Mutations in a minibinder against HasA

The target was the hemophore HasA from Serratia marcescens: MAFSVNYDSSFGGYSIHDYLGQWASTFGDVNHTNGNVTDANSGGFYGGSLSGSQYAISSTANQVTAFVAGGNLTYTLFNEPAHTLYGQLDSLSFGDGLSGGDTSPYSIQVPDVSFGGLNLSSLQAQGHDGVVHQVVYGLMSGDTGALETALNGILDDYGLSVNSTFDQVAAATAVGVQHADSPELLAA

The starting design was a 64-residue minibinder: MTKEELEILKKYIKKLKTIKTAKDTIKYMDEQKEKYKKNKNLKEGIEDIGTEHFVKNIPKFIIQ

Here is the predicted structure of the unmutated complex.
Amino acid sequence: MAFSVNYDSSFGGYSIHDYLGQWASTFGDVNHTNGNVTDANSGGFYGGSLSGSQYAISSTANQVTAFVAGGNLTYTLFNEPAHTLYGQLDSLSFGDGLSGGDTSPYSIQVPDVSFGGLNLSSLQAQGHDGVVHQVVYGLMSGDTGALETALNGILDDYGLSVNSTFDQVAAATAVGVQHADSPELLAA
Amino acid sequence: MTKEELEILKKYIKKLKTIKTAKDTIKYMDEQKEKYKKNKNLKEGIEDIGTEHFVKNIPKFIIQ
């Protein structure tokens, strides 16, 4: 799947870097646990217990700010290298209000930003050095660095970076996806 | 499996039921796994029982 961004129009003038910084500041990190509160605002898989098509989490600091990671993800628990998230990461969605995760897929009630077609993958053997682990665990820790590095790798092919605005990224990736010399592909 | 090994696993199960968070559950399971790492039956039992407990009783968790 080709790389794409979707975003609320209010973020069109934001750089990816500035948005992710703002999101991370609001999300906080997993150490902002409000005591041993209910699991209603913790993370989890959809599609399995230690694996699934999504892993999602709400902020322990505010119970609202959330992300959903989509793809084919597995957590090793005790399998070596222990405590590793690995597999295929295709999408990340950011916003407010996490719903679903039991009988239906996770969704964000007030979506801000999503990235699709990330095509990031890690093997189990890579452990915590794998890009999927670093991206997702980074976000949970309030650190967008691994994600921004991965996004820069993708965006470099478009002459862009995380310092580009969402509008600039959308324009460049829409032309790349649509084949500038073949307007009939727009109907698909 | 010996009666002594079974008693160790019964105490392990009992302790697991008292732990409220995924973080502390994983910590306890990892500690018990290390304690009994040279006993194949206990190491395998700790991992199998711990995974089953985690999957059935901790439906949402923050990965560690």

None of these binders was made or assayed; every structure and binding effect was computed.

1. K33H/I62E, when placed in the starting design, favorably shifted predicted binding. In binder helix 2, Lys33 had formed a salt bridge with target Glu80 and a hydrogen bond to the backbone of target Phe78; His33 lay against Phe78 instead. In the binder's C-terminal loop, Ile62 had touched target Val30, Ile57 and Met140, while Glu62 kept only Met140. Binder Gln64 also gained contact with target His83. Neither mutation could be credited alone, and both were carried forward in the running best.

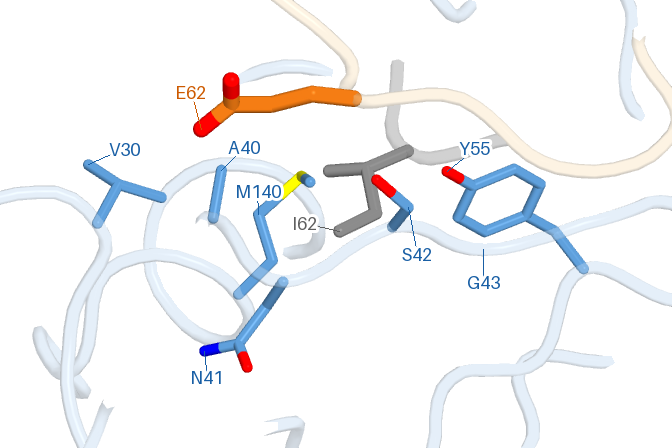
I62E, with the old side chain in gray, the new one in orange, and target residues including Val30, Ser42 and Met140 in blue. Throughout, dashed lines are the polar contacts of just the one model drawn; the discussion ignores those that don't recur across predictions.

2. Mutant F61Y was flagged as probably down in predicted affinity. Binder Phe61, in the terminal loop, had rested against target Phe45, Tyr55 and Tyr75, its backbone hydrogen-bonded to target Gly43 and Tyr55. Tyr61 instead met target His32, Ile57 and Thr60 and hydrogen-bonded to Asn41. The added hydroxyl may have suited the original aromatic site poorly. Phe61 was kept.

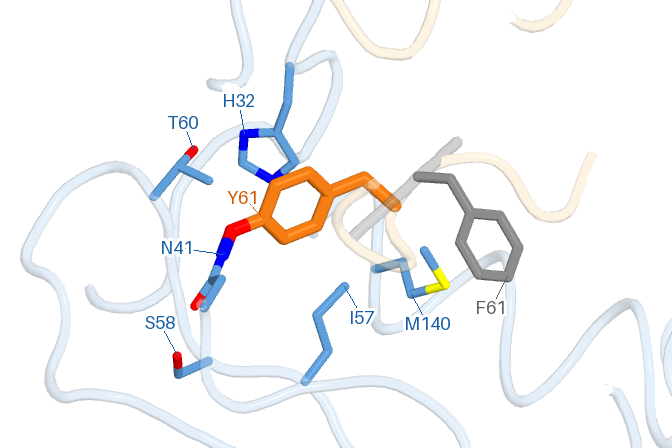
F61Y near target His32, Asn41, Ile57 and Thr60, with the old binder laid onto the new pose.

3. When edited by Y12W/P59N, the binder was predicted to bind far less strongly. Binder Tyr12 in helix 1 had only grazed target Phe78, as binder Pro59 in the loop had grazed target Gly43 and Gly44. The mutant could not be placed reliably. Losing proline's rigidity or adding tryptophan's bulk might have been responsible, but the faint contacts did not settle it. Both mutations were dropped.

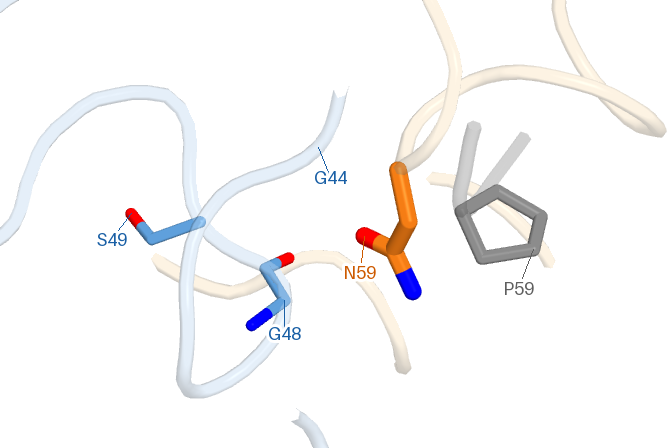
P59N with target Gly44, Gly48 and Ser49.

4. Where Y12W/E47V was made, computed affinity fell steeply. Binder Glu47 in helix 3 had leaned on target Phe78, which binder Tyr12 just brushed, and no dependable complex emerged afterward. Valine is shorter than glutamate and less suited to a helix. However, this mutant shared Y12W with the previous one, so the tryptophan could have explained both losses. Neither mutation was retained.

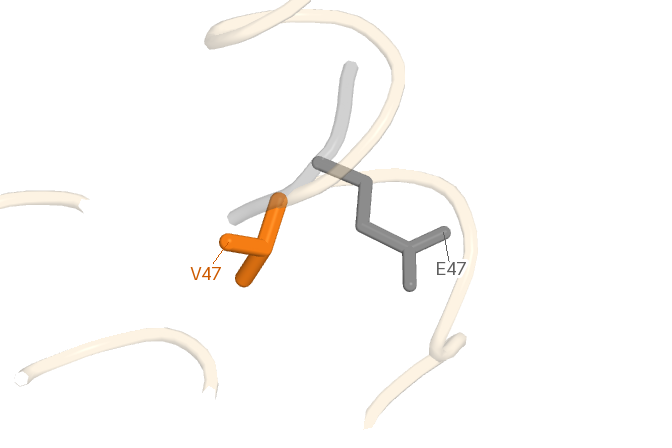
E47V, with the old binder superimposed on the new pose.

5. D30I, when placed in the running best, shifted predicted binding very unfavorably. Binder Asp30 in helix 2 had sat against target His83 and hydrogen-bonded to it. An isoleucine side chain cannot make that bond, and the mutant's position on the target became uncertain, suggesting that the polar pairing helped locate the helix. Asp30 stayed.

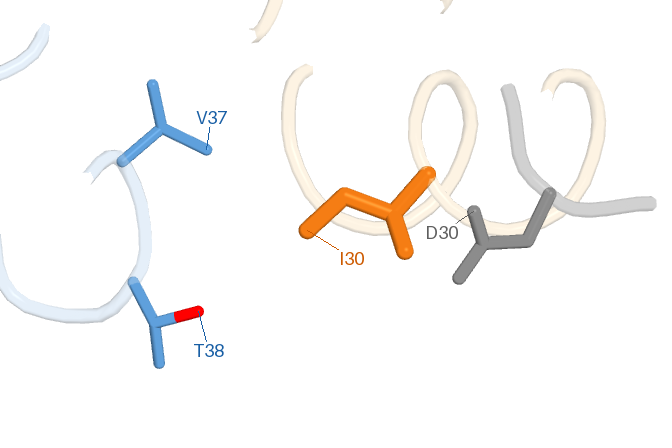
D30I near target Val37 and Thr38, with the old binder overlaid on the new pose.

6. Mutant E62F was flagged as far down in predicted affinity. Binder Glu62 had contacted target Met140, a plausible partner for a nonpolar ring, yet Phe62 gave no trustworthy binding arrangement. The ring may have been too bulky for this loop position, or the carboxylate may have mattered more than its contacts showed. The mutation was discarded.

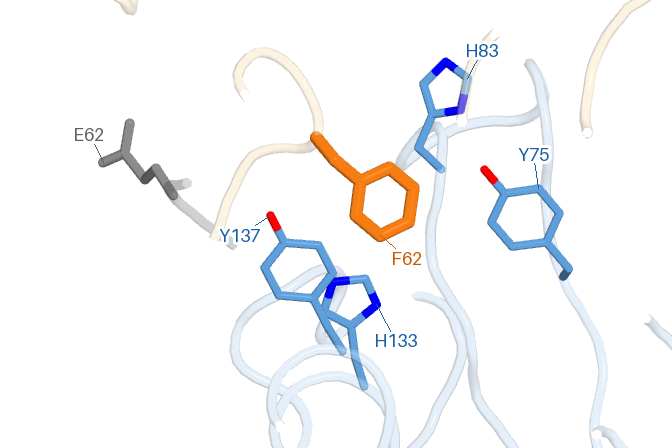
E62F near target Tyr75, His83, His133 and Tyr137, with the old binder laid onto the new pose.

7. When edited by K60Q, the binder was expected to bind about as strongly as the running best. Binder Lys60 in the loop had lain along target Ser42 and Gly43, whereas Gln60 only skimmed those residues and Gly44. Neither the positive charge nor the closer contact seemed essential in this background. The running best kept Lys60.

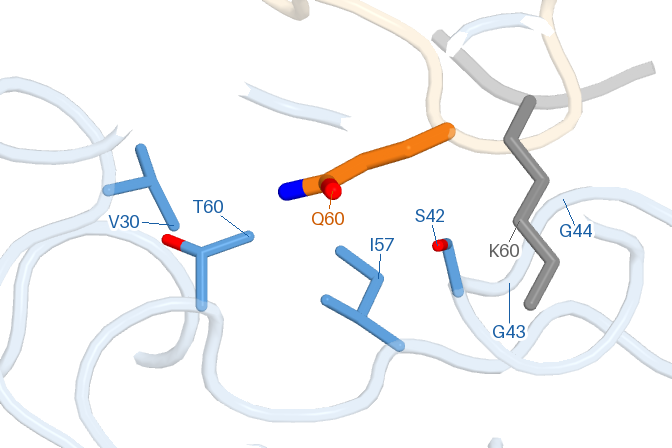
K60Q with target residues including Ser42, Gly43 and Gly44.

8. Where K60R was made, modelled affinity dropped sharply. Binder Lys60 had touched target Ser42 and Gly43, but the arginine mutant had no well-defined placement despite keeping the charge. Since neutral glutamine had been tolerated, the larger guanidinium group was a likelier cause than charge, perhaps by crowding the neighboring backbone. Arginine was rejected.

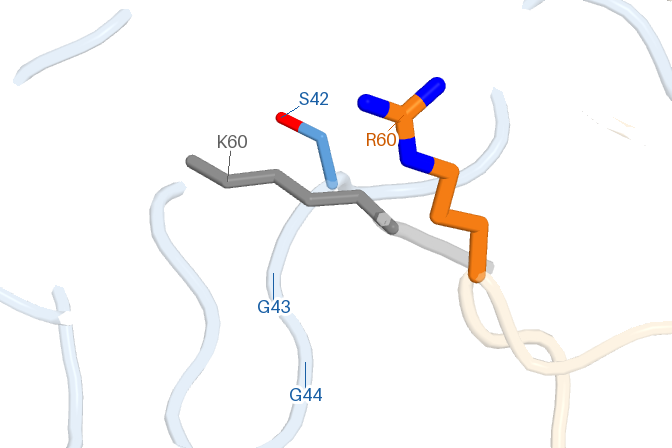
K60R with target Ser42, Gly43 and Gly44.

9. E62S, when placed in the running best, caused a large unfavorable shift in predicted binding. Binder Glu62 had reached target Met140; with the short serine, the complex could not be modelled with confidence. A small polar residue had now fared as poorly as a large aromatic one, so excess bulk alone could not explain this position. Glu62 remained.

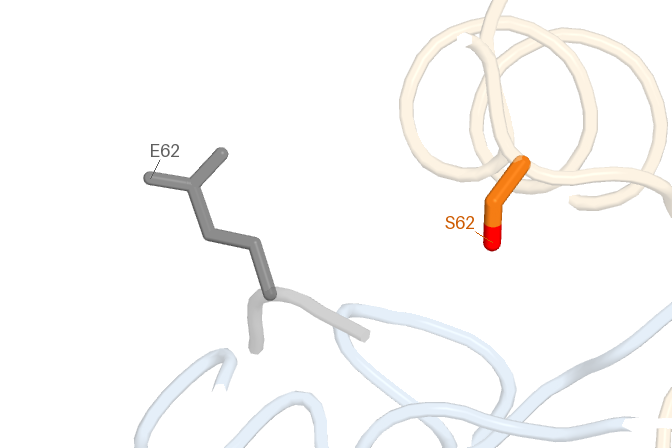
E62S, with the old binder overlaid on the new pose.

10. Mutant Q64N was flagged as probably down in computed affinity. At the binder's C terminus, Asn64 preserved Gln64's contact with target His83 and added a backbone hydrogen bond to target Tyr75. Binder Lys60 gained hydrogen bonds to target Asn41 and Gly100, while binder Val55 lost target Ser49. These contacts did not explain the likely decline. Gln64 was kept.

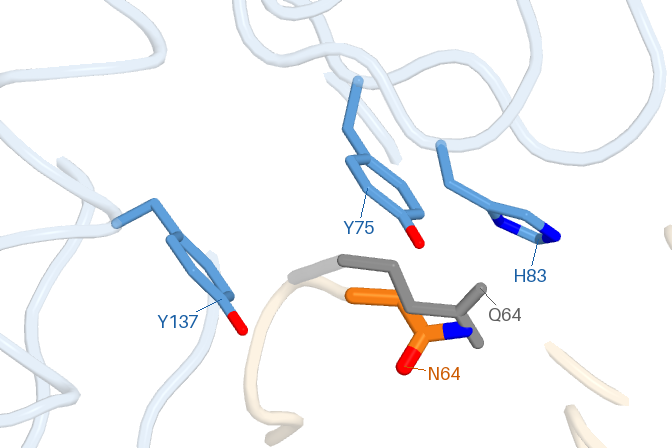
Q64N with target Tyr75, His83 and Tyr137.

11. When edited by F54L/Q64N, the binder was predicted, with some doubt, to bind less strongly. Binder Phe54 in helix 3 had spanned target Leu50 and Leu77, but the smaller Leu54 reached only Leu77. Binder Asn64 hydrogen-bonded to target Tyr75 and His83, where Gln64 had simply rested on His83, and the binder shifted position. Since Q64N alone had given a similar outcome, the effect of F54L remained unresolved. Neither was adopted.

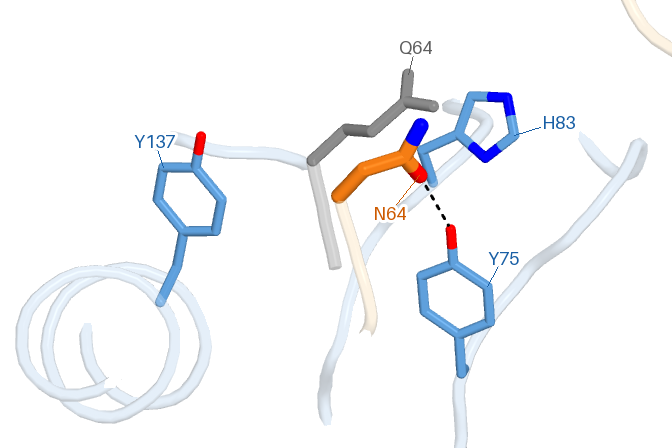
Q64N in the double mutant, with target Tyr75, His83 and Tyr137.

12. Where I63T was made, predicted affinity fell a long way. Binder Ile63 in the loop had occupied a pocket formed by target Tyr55, Tyr75, Leu85, Tyr137 and Met140. The mutant found no reliable seat. Threonine keeps the branching but is smaller and carries a hydroxyl, which presumably suited this largely nonpolar pocket poorly. Ile63 stayed.

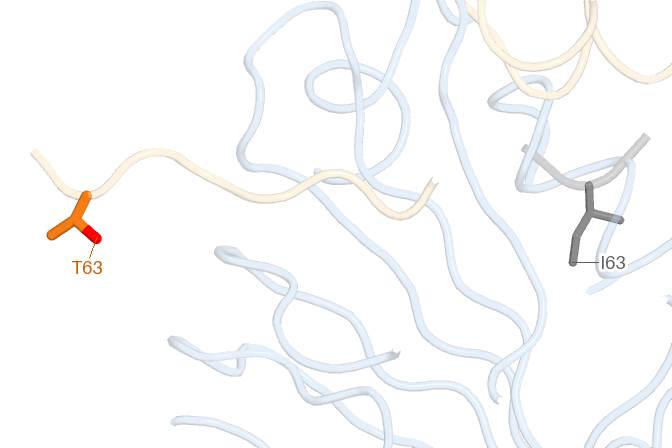
I63T, with the old binder superimposed on the new pose.

13. T51M, when placed in the running best, shifted predicted binding very favorably. Binder Thr51 in helix 3 had scarcely reached target Leu50, Leu77 and Phe78, whereas Met51 settled against both leucines. The longer, flexible, nonpolar side chain probably filled space over this hydrophobic patch. The binder also moved, its Lys60 meeting target Asn41, its Ile63 meeting target Val136 and its Gln64 backbone hydrogen-bonding to target His133, although its Val55 left target Leu50. T51M joined K33H/I62E in the running best.

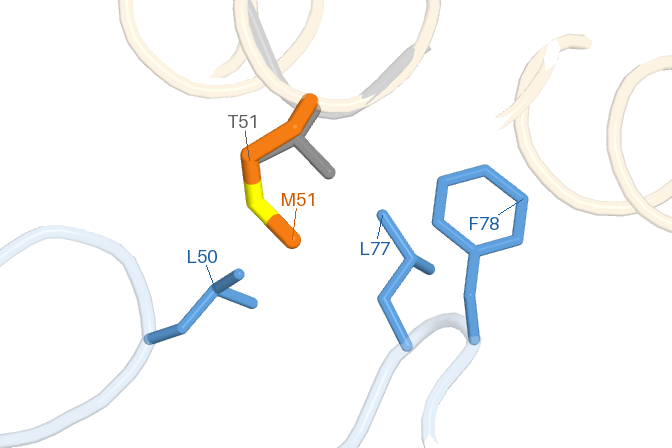
T51M with target Leu50, Leu77 and Phe78.

14. Mutant I46M/F61Q was flagged as far down in modelled affinity. Binder Ile46 in helix 3 had made only glancing contact with target Phe78. Binder Phe61 had nestled among target Phe45, Leu50 and Tyr75, with backbone hydrogen bonds to target Gly43 and Tyr55. No convincing complex was obtained for the mutant. Replacing the ring with a polar amide seemed the likelier cause, although the mutations were not separated. Both were dropped.

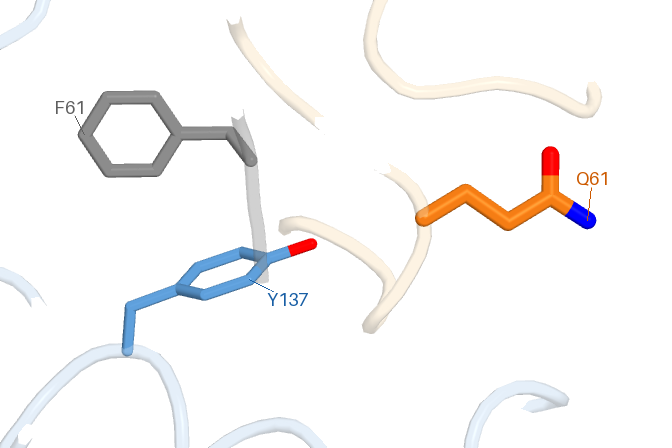
F61Q near target Tyr137, with the old binder laid onto the new pose.

15. When edited by I63L, the binder was expected to bind far less strongly. Binder Ile63 had fitted among target Tyr55, Tyr75, Leu85, Val136, Tyr137 and Met140, its backbone hydrogen-bonded to Tyr55. Leucine has the same size and similar hydrophobicity, yet the mutant's placement was unreliable. This suggested that the position of the side-chain branch mattered, either for pocket fit or for loop shape. Ile63 was retained.

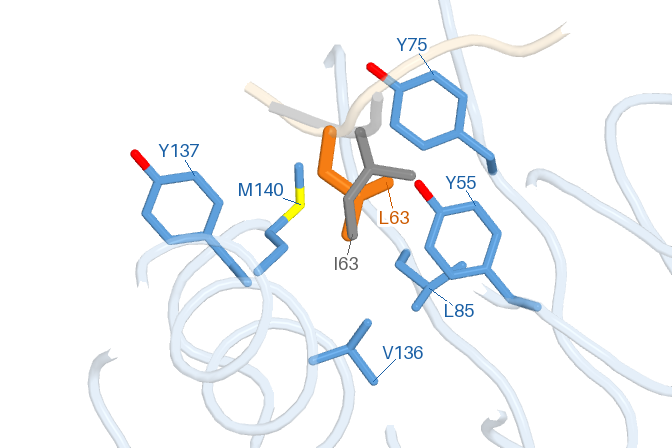
I63L with target Tyr55, Tyr75, Leu85, Val136, Tyr137 and Met140.

16. Where E62M was made, computed affinity slipped heavily. In the running best, binder Glu62 now touched target Val30; with Met62, the binding geometry was uncertain. Methionine has roughly glutamate's reach without its charge, so this loss, with those for phenylalanine and serine, pointed toward a role for the carboxylate. The contacts did not establish that role, and isoleucine had been accommodated in the starting design. Glu62 was kept.

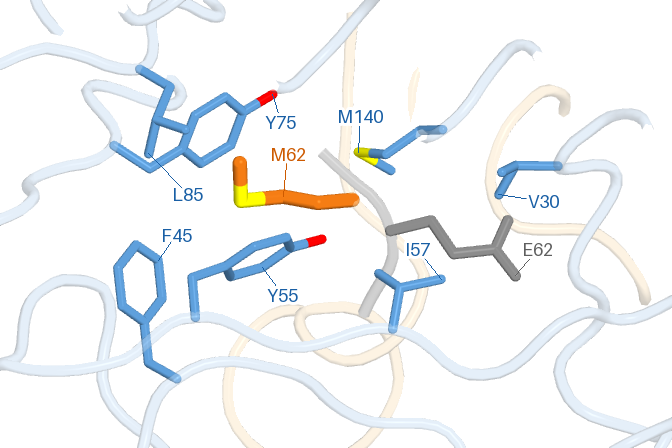
E62M with target residues including Val30, Tyr55, Ile57 and Met140.

17. I63M, when placed in the running best, shifted predicted binding far in the unfavorable direction. Binder Met63 kept the same pocket partners as Ile63, including the backbone hydrogen bond to target Tyr55. However, neighboring binder Gln64 lost its backbone hydrogen bonds to target Tyr75 and His133. The longer, unbranched side chain may have displaced the chain end, and new contacts from binder Lys20 and Thr21 to target Gly35, Asn36 and Val37 evidently did not compensate. The mutation was discarded.

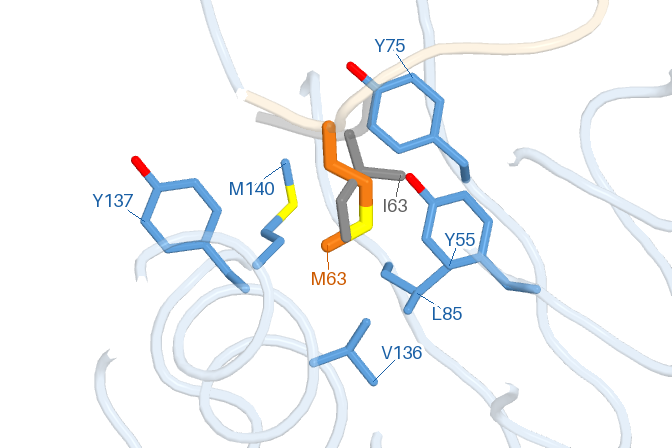
I63M with target Tyr55, Tyr75, Leu85, Val136, Tyr137 and Met140.

18. Mutant I58F was flagged as up in predicted affinity. Binder Ile58 in the loop had made no consistent target contact, and Phe58 only brushed target Asn41. Binder Met29 gained target Leu77, while binder Ile63 lost target Val136 and Tyr137. The contacts did not clearly explain the gain, though the ring might have helped position the loop. I58F was carried forward.

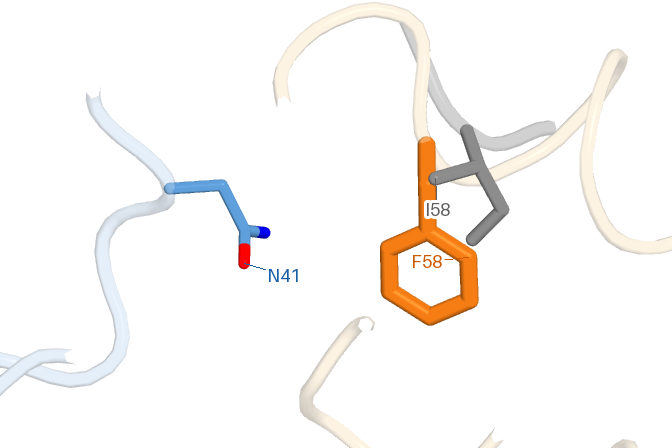
I58F with target Asn41.

The overall best design carried K33H/T51M/I58F/I62E. It had a confidently modelled interface and was predicted to bind far better than the starting design.

Its sequence was: MTKEELEILKKYIKKLKTIKTAKDTIKYMDEQHEKYKKNKNLKEGIEDIGMEHFVKNFPKFEIQ

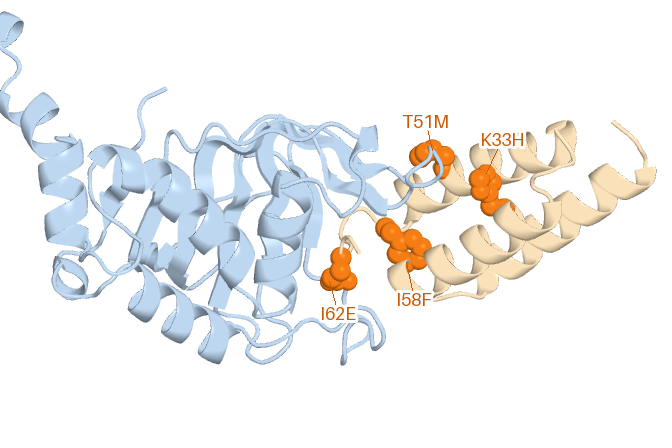
The whole final complex, with the target in pale blue, the binder in pale orange, and side chains that differ from the start as orange spheres.

Against HasA, the predictions favored a binder whose terminal loop placed closely fitting nonpolar side chains among the target's aromatic residues. Binder Phe61 lay against target Phe45, Leu50 and Tyr75, and binder Ile63 against target Tyr55, Tyr75, Leu85 and Met140. The loop's backbone added hydrogen bonds to target Gly43, Tyr55, Tyr75 and His133. Glutamate was preferred at binder position 62, where it finally hydrogen-bonded to target Ser42. Lysine or glutamine served at binder position 60, phenylalanine beat isoleucine at 58, and glutamine was probably preferable to asparagine at 64.

The predictions also favored helices that covered the target's hydrophobic patch of Leu50, Leu77 and Phe78. The clearest gain came from a long nonpolar side chain, methionine, at binder position 51. Binder Ile26, Met29, His33, Glu47, Phe54 and Val55 shared that surface, although their individual contributions were not isolated. Beside it, binder Asp30 supplied a polar partner for target His83.

The predictions argued against isoleucine at binder position 30, arginine at 60, phenylalanine, serine or methionine at 62, and threonine, leucine or methionine at 63. Polar groups at binder position 61 were probably unfavorable too, while Y12W, I46M, E47V, F54L and P59N appeared only in losing pairs and could not be judged alone. In the terminal loop, even conservative mutations could carry a large predicted cost, so exact shape appeared to matter as well as chemical class.